Reshaping an antibody against ribosomal protein uS11

The target was uS11, a protein of the small ribosomal subunit: MKLYKKRGIIYIHSTFNNTISTLTDVFGNTIVWYSAGILGYKGPKKSTSLASQLISEKITISILKNNIKVVDIYIKGLGLGKETTLRIINNSGIFIRSITDITPIPHNGCRKKKKRRV

The starting design was an antibody Fv, with heavy and light variable domains: VH: QVQLVQSGAEVKKPGASVKVSCKASGYTITNHLLNWMRQAPGQGLEWMGWIKGLDGRTTYADKFQGRVTFTLDTSISTAYMELSRLRSDDTAVYYCARDMPRGHADAFAYWGQGTLVTVSS VL: DVVMTQSPLSLPVTLGQPASISCRSSQSLLDDDGRNYLHWYLQKPGQSPQLLIYLASNRASGVPDRFSGSGSGTDFTLKISRVEAEDVGVYYCMQGVDEPYTFGQGTKLEIK

In silico complex, binder last:
Amino acid sequence: MKLYKKRGIIYIHSTFNNTISTLTDVFGNTIVWYSAGILGYKGPKKSTSLASQLISEKITISILKNNIKVVDIYIKGLGLGKETTLRIINNSGIFIRSITDITPIPHNGCRKKKKRRV
Amino acid sequence: QVQLVQSGAEVKKPGASVKVSCKASGYTITNHLLNWMRQAPGQGLEWMGWIKGLDGRTTYADKFQGRVTFTLDTSISTAYMELSRLRSDDTAVYYCARDMPRGHADAFAYWGQGTLVTVSS
Amino acid sequence: DVVMTQSPLSLPVTLGQPASISCRSSQSLLDDDGRNYLHWYLQKPGQSPQLLIYLASNRASGVPDRFSGSGSGTDFTLKISRVEAEDVGVYYCMQGVDEPYTFGQGTKLEIK
Repeated sequence: MKLYKKRGIIYIHSTFNNTISTLTDVFGNTIVWYSAGILGYKGPKKSTSLASQLISEKITISILKNNIKVVDIYIKGLGLGKETTLRIINNSGIFIRSITDITPIPHNGCRKKKKRRV
Repeated sequence: QVQLVQSGAEVKKPGASVKVSCKASGYTITNHLLNWMRQAPGQGLEWMGWIKGLDGRTTYADKFQGRVTFTLDTSISTAYMELSRLRSDDTAVYYCARDMPRGHADAFAYWGQGTLVTVSS
Repeated sequence: DVVMTQSPLSLPVTLGQPASISCRSSQSLLDDDGRNYLHWYLQKPGQSPQLLIYLASNRASGVPDRFSGSGSGTDFTLKISRVEAEDVGVYYCMQGVDEPYTFGQGTKLEIK
């Protein structure tokens, strides 16, 4: 029997309308992903925390099925439900080694303003 | 700009204890492991263990088990290493260190400046 | 414990010349994830160690490209293509595959 990977990466990407969590190997190759929409969750305000709970439960099952014992977590975007996600994964016996916010820091706009014509 | 700033040098007698602090800035201390190493004068580096910032769980190298304690005060972003029943061969520079920013590897990218602990009669 | 053995322990080098440091481990550092958990550090005189190379071959942020790492399993090499005065110090390899994490004895690089 081949050993599955011991280490994995969880990417949590929140947008205004959706939350997506992706489990990858250490090279970034996707193993599985879940979104609030795929799990049938739709309520907007309550949905960010409850969506994170549902997604985290599904990701946790997938981590355990793949014999992954250690994860690093990368959070991009709003970060809503972070504490719930961390609690669920940590309480499942999975070792969370690090948590990194990878949300891009905005620069001043990428495009120049055009000068007004007289 | 991650920084780890340690407490100052200490001189101790055999049998005493020492507590070295490591104050973290530029990151959230609860989001990473913090490792401790030591280096005896003129010698190489030795890993002592880590504390998990998230929940305070610790691992100690067997050599130090029973004599070392790592603790964390998240309210002031400070970790502590206490070594008890000191012997002359515990004379060393003690370092705290953290994994690299995209940490997958336990490759220590950030180090404290070191704390010299001298144990002498 | 994984024993890390460096050679040479002392390395006098003429400025501008290449340098090479060997590190051997008593166990394979190749993990099930396909990565070699071997890291290189430089400790300049009076300073804390600084990370040079992680996972055998990746340069840490800010490390000049004259530093390169290679190897797999139990045999690893750090190379400096052209030694500069700022490269003086002690080089350590470290394994991160199995606790306790262990370091080599160090290689002292000196200019001569």

All structures and binding effects described here were computed, and none were measured. Residues are numbered sequentially along each chain, not by an antibody scheme, and the binder's are marked heavy or light.

In the starting model, heavy Leu33, Trp50, Lys52 and Arg57 gathered around target Phe95. Heavy Leu54 lay against target Ile96, and heavy Asn31 paired backbones with target Ile99. In the CDR-H3 loop, heavy Asp99 and Asp106 formed salt bridges with target Arg97, while heavy His104 rested on target Ile9, Asp72 and Tyr74. The light chain used CDR-L1 to reach target Arg7, Val26 and Phe27. This design was the first baseline.

1. Light Arg35→Met replaced a side chain that lay against target Val26 and Phe27, close to the like charge of target Arg7. The variant was predicted to be a far weaker binder than the baseline, and it could not be placed reliably on the target. Removing a repulsion sounds helpful, but arginine's reach or polar tip apparently mattered more.

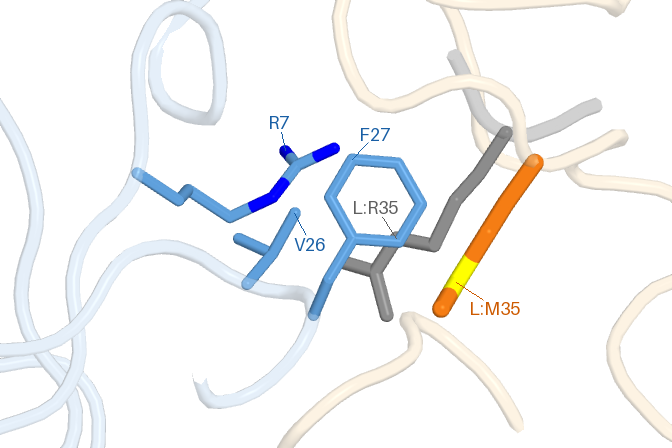
Light Arg35→Met, with the old side chain in gray, the new one in orange, and target Arg7, Val26 and Phe27 in blue. Only one of the repeated predictions is pictured each time, with dashes for its possible hydrogen bonds; the discussion ignores those that don't recur across predictions.

2. Heavy Leu54→Ile, heavy Asp99→Tyr and light Tyr37→Lys altered residues that met target Ile96, Arg97 and Arg7, respectively. Predicted affinity came out far behind the baseline, with no trustworthy structure. A lysine near target Arg7 may have added repulsion, but the three effects could not be separated.

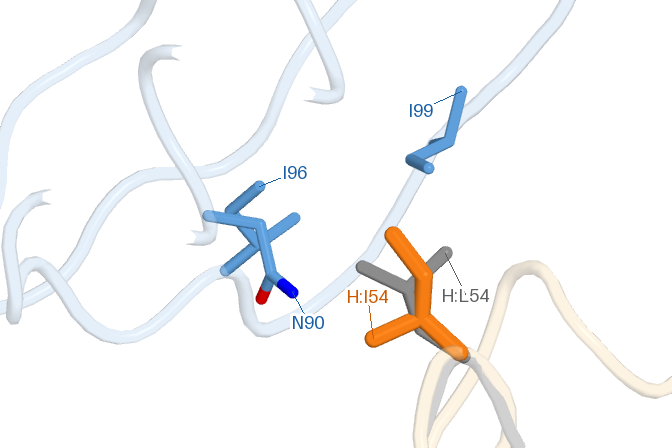
Heavy Leu54→Ile with target Asn90, Ile96 and Ile99.

3. Heavy Gly103→Lys and light Asp32→Phe changed residues that only grazed target Tyr74 and Leu3, respectively. This sequence was modelled to bind far more loosely, and its placement was uncertain. Both replacements were larger, so either might have crowded the interface or distorted its loop.

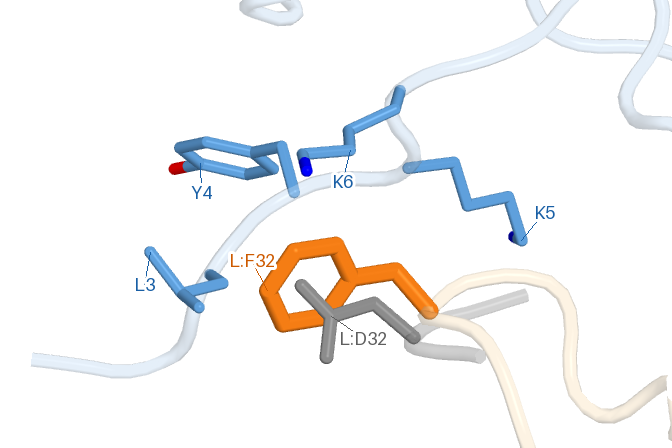
Light Asp32→Phe, overlaid on the baseline pose, with target Leu3, Tyr4, Lys5 and Lys6.

4. Heavy Asp99→Ile replaced a salt-bridge partner of target Arg97, and light Asp33→Pro replaced a residue touching target Val26. Expected affinity declined. No dependable pose emerged to show why, though proline restricts the backbone and could have reshaped CDR-L1.

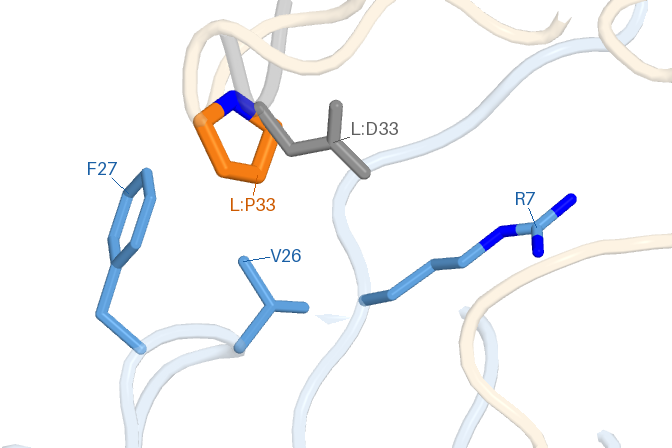
Light Asp33→Pro with target Arg7, Val26 and Phe27.

5. Heavy Ala105→Leu, at a position brushing target Arg97, was paired with light Arg35→Met, beside target Arg7, Val26 and Phe27. The variant was computed to be a far weaker binder, without a clear binding mode. The methionine had done similar damage alone, so little could be learned about the leucine.

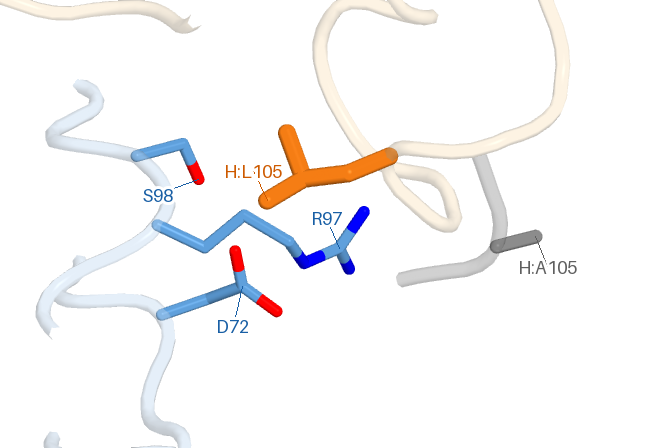
Heavy Ala105→Leu, overlaid on the baseline pose, with target Asp72, Arg97 and Ser98.

6. Light Tyr37→Asn exchanged a ring resting on target Arg7 for a small amide. Predicted affinity came out far ahead, and this became the baseline. The asparagine itself only skimmed target Tyr4, but light Asp32 now lay against target Tyr4 and Lys6, and light Asp33 hydrogen-bonded to that tyrosine. Heavy His104 lost its hydrogen bond to target Tyr74. Removing the ring probably let the target's N-terminal segment settle against CDR-L1.

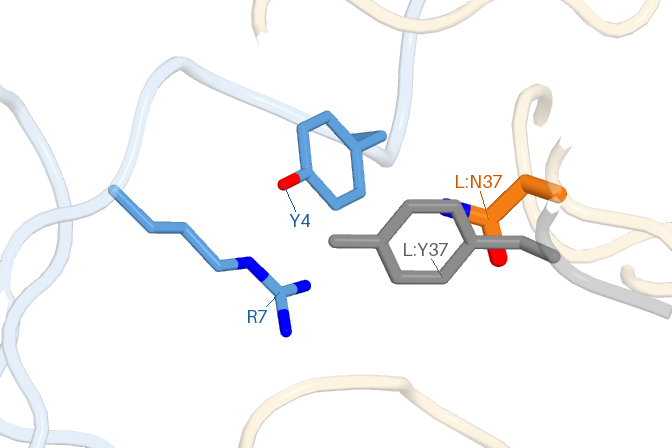
Light Tyr37→Asn with target Tyr4 and Arg7.

7. Heavy Leu33→Trp came with light Asp33→Arg and light Gly96→Arg. The leucine had touched target Phe95 and Arg97, the aspartate had hydrogen-bonded to target Tyr4 and the Arg7 backbone, and the glycine had grazed target Tyr4. The sequence was predicted to bind far more loosely and had no reliable pose. Extra arginines plausibly suited this basic stretch of the target poorly, although added bulk could also have been responsible.

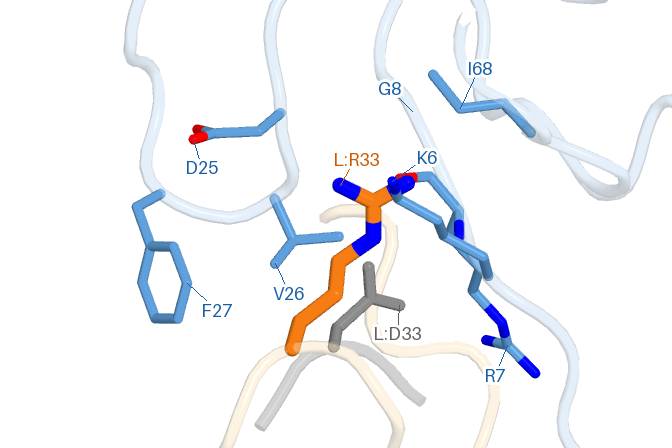
Light Asp33→Arg, overlaid on the baseline pose, with target residues including Lys6, Arg7, Val26 and Phe27.

8. Light Asp31→Leu changed a residue lying against target Tyr4, and light Tyr101→His changed one with no lasting target contact. Computed affinity held roughly steady, and neither was kept. Leucine still met the tyrosine. Light Asp32 lost its packing and light Asp33 its hydrogen bond to target Tyr4, but the latter reached target Phe27, and light Asp98 bonded to the backbone of target Leu3. Gains and losses may have cancelled.

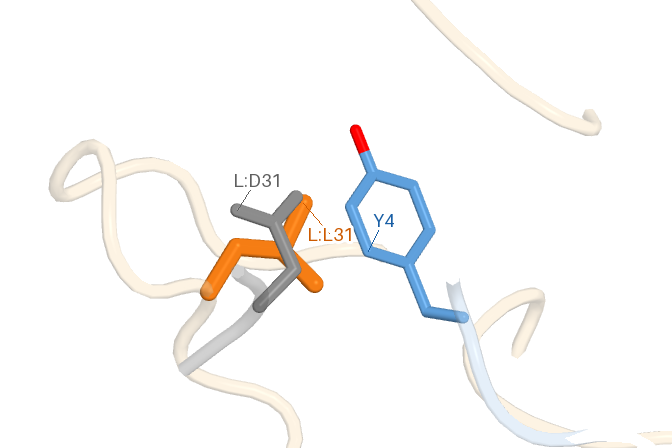
Light Asp31→Leu with target Tyr4.

9. Heavy Pro101→Ala and heavy Gly103→Glu both fell in CDR-H3, where the proline had brushed target Tyr74 and Thr100 and the glycine had no persistent contact. The variant was a stronger predicted binder and became the baseline. Heavy Ala101 made a backbone hydrogen bond to target Arg97, while heavy Glu103 found no steady partner. Heavy His32 and Leu33 lost their packing against target Ser98 and Arg97, respectively. A freer backbone may have helped, as might the added negative charge, but neither change was tested alone.

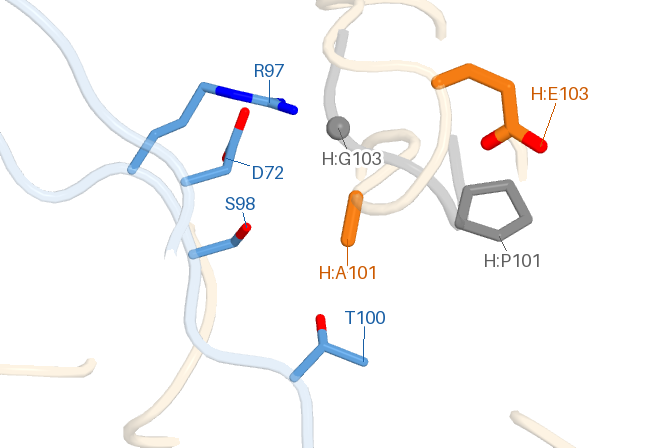
Heavy Pro101→Ala and Gly103→Glu with target Asp72, Arg97, Ser98 and Thr100.

10. Light Asp32→Trp put a large ring where an acid had met target Tyr4 and Lys6. Modelled affinity came out behind the baseline. Tryptophan kept only the lysine contact, and neighbouring light Asp33 lost its hold on both target residues, including the hydrogen bond to the tyrosine. Greater bulk, lost charge or both probably unsettled the loop.

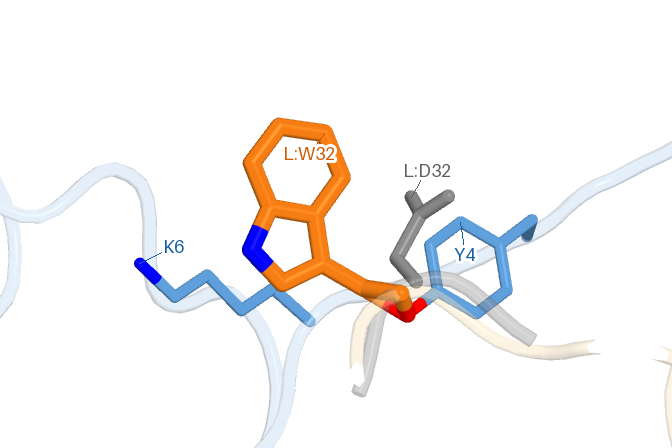
Light Asp32→Trp with target Tyr4 and Lys6.

11. Heavy Asp99→Phe replaced an acid salt-bridged to target Arg97. The sequence was expected to bind with about the same tightness and was not carried forward. Phenylalanine hardly reached the arginine, and the backbone hydrogen bonds from heavy Ala101 to target Arg97 and from heavy Arg102 to target Tyr74 disappeared. The contacts did not explain this tolerance, but the salt bridge appeared dispensable.

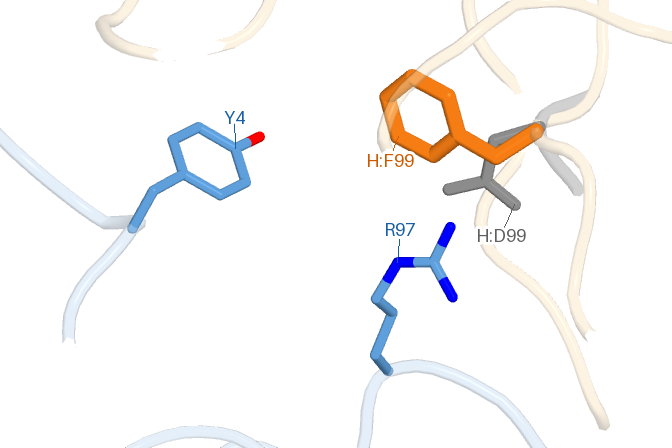
Heavy Asp99→Phe with target Tyr4 and Arg97.

12. Heavy Leu33→Tyr changed a neighbour of target Phe95, and heavy Arg102→Trp changed a residue whose backbone bonded to target Tyr74. Predicted affinity declined sharply, leaving no convincing pose. Both variants with an aromatic at heavy 33 had now fared badly, suggesting limited room, though each carried other changes.

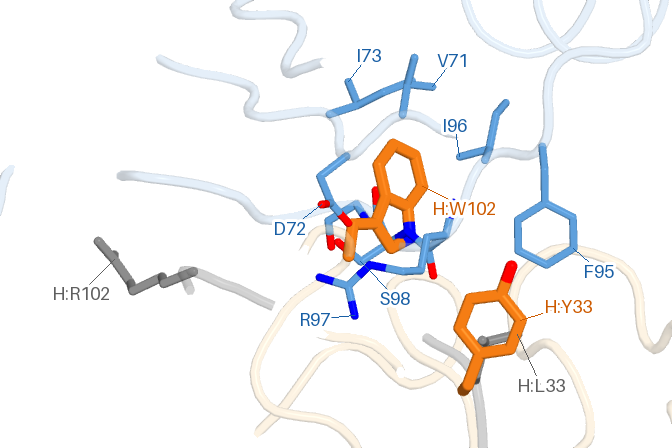
Heavy Arg102→Trp and Leu33→Tyr, overlaid on the baseline pose, with target residues including Asp72, Phe95 and Arg97.

13. Heavy Asp99→Phe returned alongside heavy Ala109→Asp and light Asp98→Glu. Heavy Asp99 had paired with target Arg97, the alanine had no regular contact, and light Asp98 had touched target Leu3 and bonded to its backbone. The variant was essentially no different in predicted binding, so the baseline stayed. The salt bridge was lost again, light Glu98 touched target Leu3 without the hydrogen bond, and heavy Leu33 regained contact with target Arg97. Heavy 99 again seemed not to need an acid.

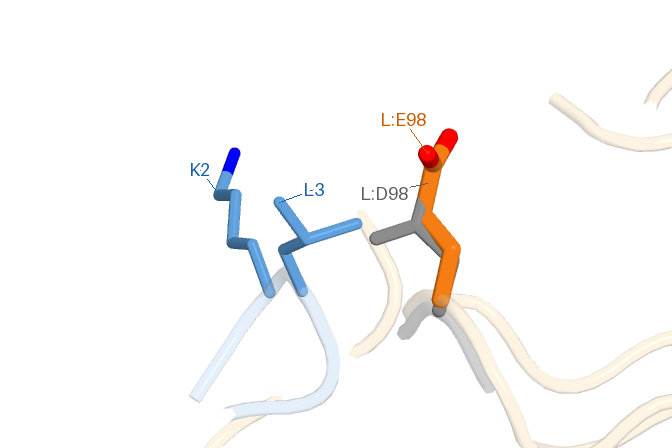
Light Asp98→Glu with target Lys2 and Leu3.

14. Heavy Glu103→Gly restored the original residue at a position without steady contacts. With it, light Asp32→Glu lengthened the acid beside target Tyr4 and Lys6, and light Asp98→Glu lengthened the one at target Leu3. Computed affinity came out ahead, making this the baseline. Light Glu32 kept its packing and added a hydrogen bond to the backbone of target Lys6. Light Glu98 gave up its hydrogen bond but touched target Met1 as well as Leu3. Heavy His32 also engaged target Ser98 and the Ile99 backbone. Longer acids may have reached the N-terminal segment better, though no single change could be credited.

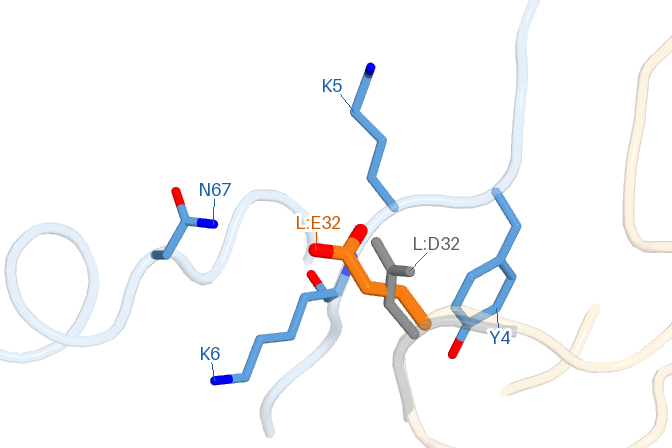
Light Asp32→Glu with target Tyr4, Lys5, Lys6 and Asn67.

15. Heavy Asn31→Leu, light Asp33→Leu and light Glu99→Met made three polar positions hydrophobic. The asparagine and glutamate had paired backbones with target Ile99 and Lys2, respectively, while the aspartate had bonded to target Tyr4 and the Arg7 backbone. The sequence was modelled to bind far more loosely and could not be positioned with confidence. Backbone pairing can survive a substitution, so light Asp33 was a plausible but unproven source of the loss.

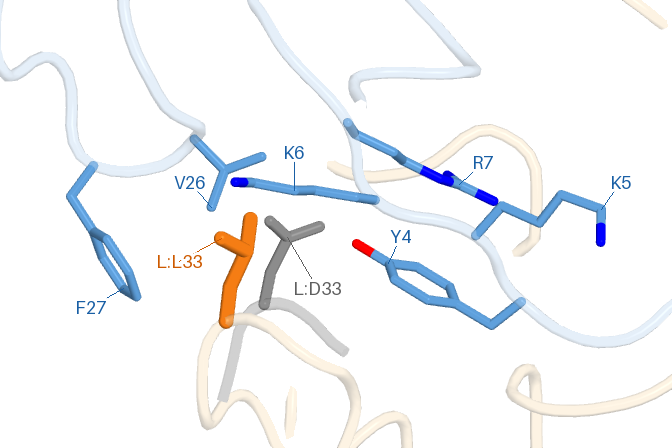
Light Asp33→Leu, overlaid on the baseline pose, with target residues including Tyr4, Lys6, Arg7 and Val26.

16. Heavy Arg57→Ser shortened a side chain that by now only skimmed target Phe95. Expected affinity held about steady, and the change was not kept. Serine made no stable contact, suggesting that this position contributed little.

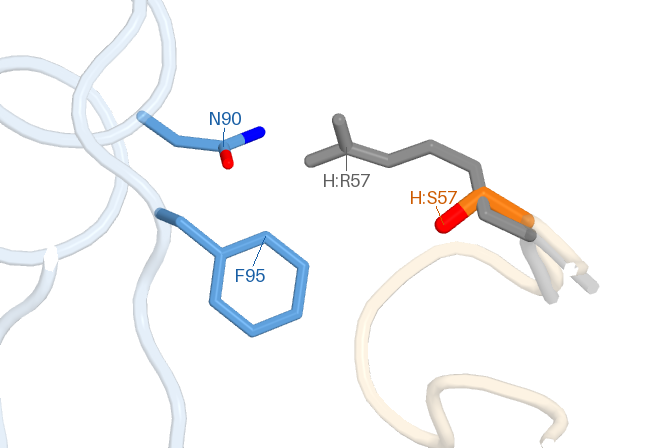
Heavy Arg57→Ser with target Asn90 and Phe95.

17. Heavy His32→Asn was combined with light Arg35→Leu and light Gly96→Asp. The histidine had engaged target Ser98 and Ile99, the arginine had bonded to target Tyr4 and covered Val26 and Phe27, and the glycine had grazed target Tyr4. The variant was a far weaker predicted binder. Light Asp96 hydrogen-bonded to target Tyr4, and heavy Lys52 to target Asn90. However, heavy Asn32 made only glancing contacts, light Leu35 kept only target Phe27, and CDR-H3 lost backbone hydrogen bonds to target Arg7 and Arg97. The result fitted a preference for arginine at light 35 without isolating it.

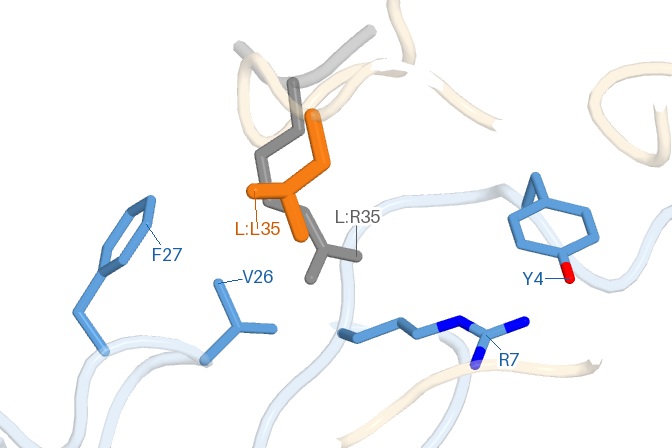
Light Arg35→Leu with target Tyr4, Arg7, Val26 and Phe27.

The best design overall was variant 14: VH: QVQLVQSGAEVKKPGASVKVSCKASGYTITNHLLNWMRQAPGQGLEWMGWIKGLDGRTTYADKFQGRVTFTLDTSISTAYMELSRLRSDDTAVYYCARDMARGHADAFAYWGQGTLVTVSS VL: DVVMTQSPLSLPVTLGQPASISCRSSQSLLDEDGRNNLHWYLQKPGQSPQLLIYLASNRASGVPDRFSGSGSGTDFTLKISRVEAEDVGVYYCMQGVEEPYTFGQGTKLEIK

It differed from the start by heavy Pro101→Ala and light Asp32→Glu, Tyr37→Asn and Asp98→Glu. It was predicted to bind far more strongly than the starting design, with a confidently modelled interface.

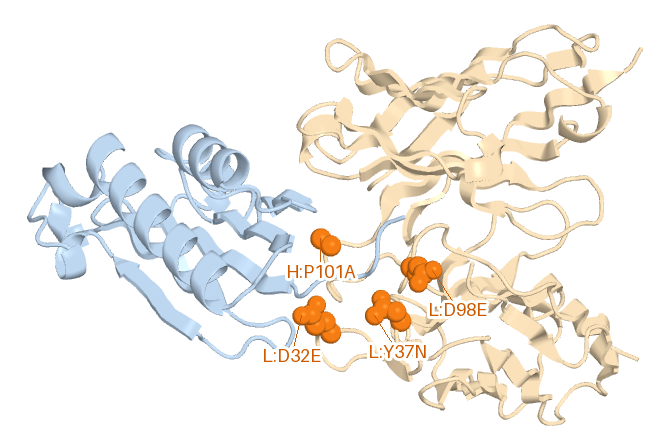
The whole final complex, with the target in pale blue, the binder in pale orange and side chains that differ from the start as orange spheres.

On the light chain, the predictions favored an acidic, hydrogen-bonding surface along the target's basic N-terminal segment. Light Glu32 and Asp33 held the region around target Tyr4 and Lys6, while light Val97, Glu98 and Glu99 ran along target Met1 to Tyr4. The clearest single-change lessons were to use a small asparagine in place of tyrosine at light 37, and to keep arginine at light 35, over target Val26 and Phe27, despite the nearby positive charge.

On the heavy chain, the favored design kept Leu33, Trp50, Lys52 and Leu54 packed around target Phe95 and Ile96, with heavy Asn31 and His32 bonding to the backbone of target Ile99. Heavy His104 covered target Ile9, Asp72 and Tyr74, and acidic heavy Asp106 bridged target Arg7 and Arg97. The CDR-H3 backbone, with alanine at heavy 101, also bonded to those arginines. Heavy 57 tolerated serine, and heavy 99 tolerated phenylalanine.

The predictions disfavored large aromatics at light 32 and hydrophobic replacements for light Arg35. On the weaker evidence of combined changes, they also argued against aromatics at heavy 33, giving up light Asp33, and adding positive charge opposite the target's N-terminal segment.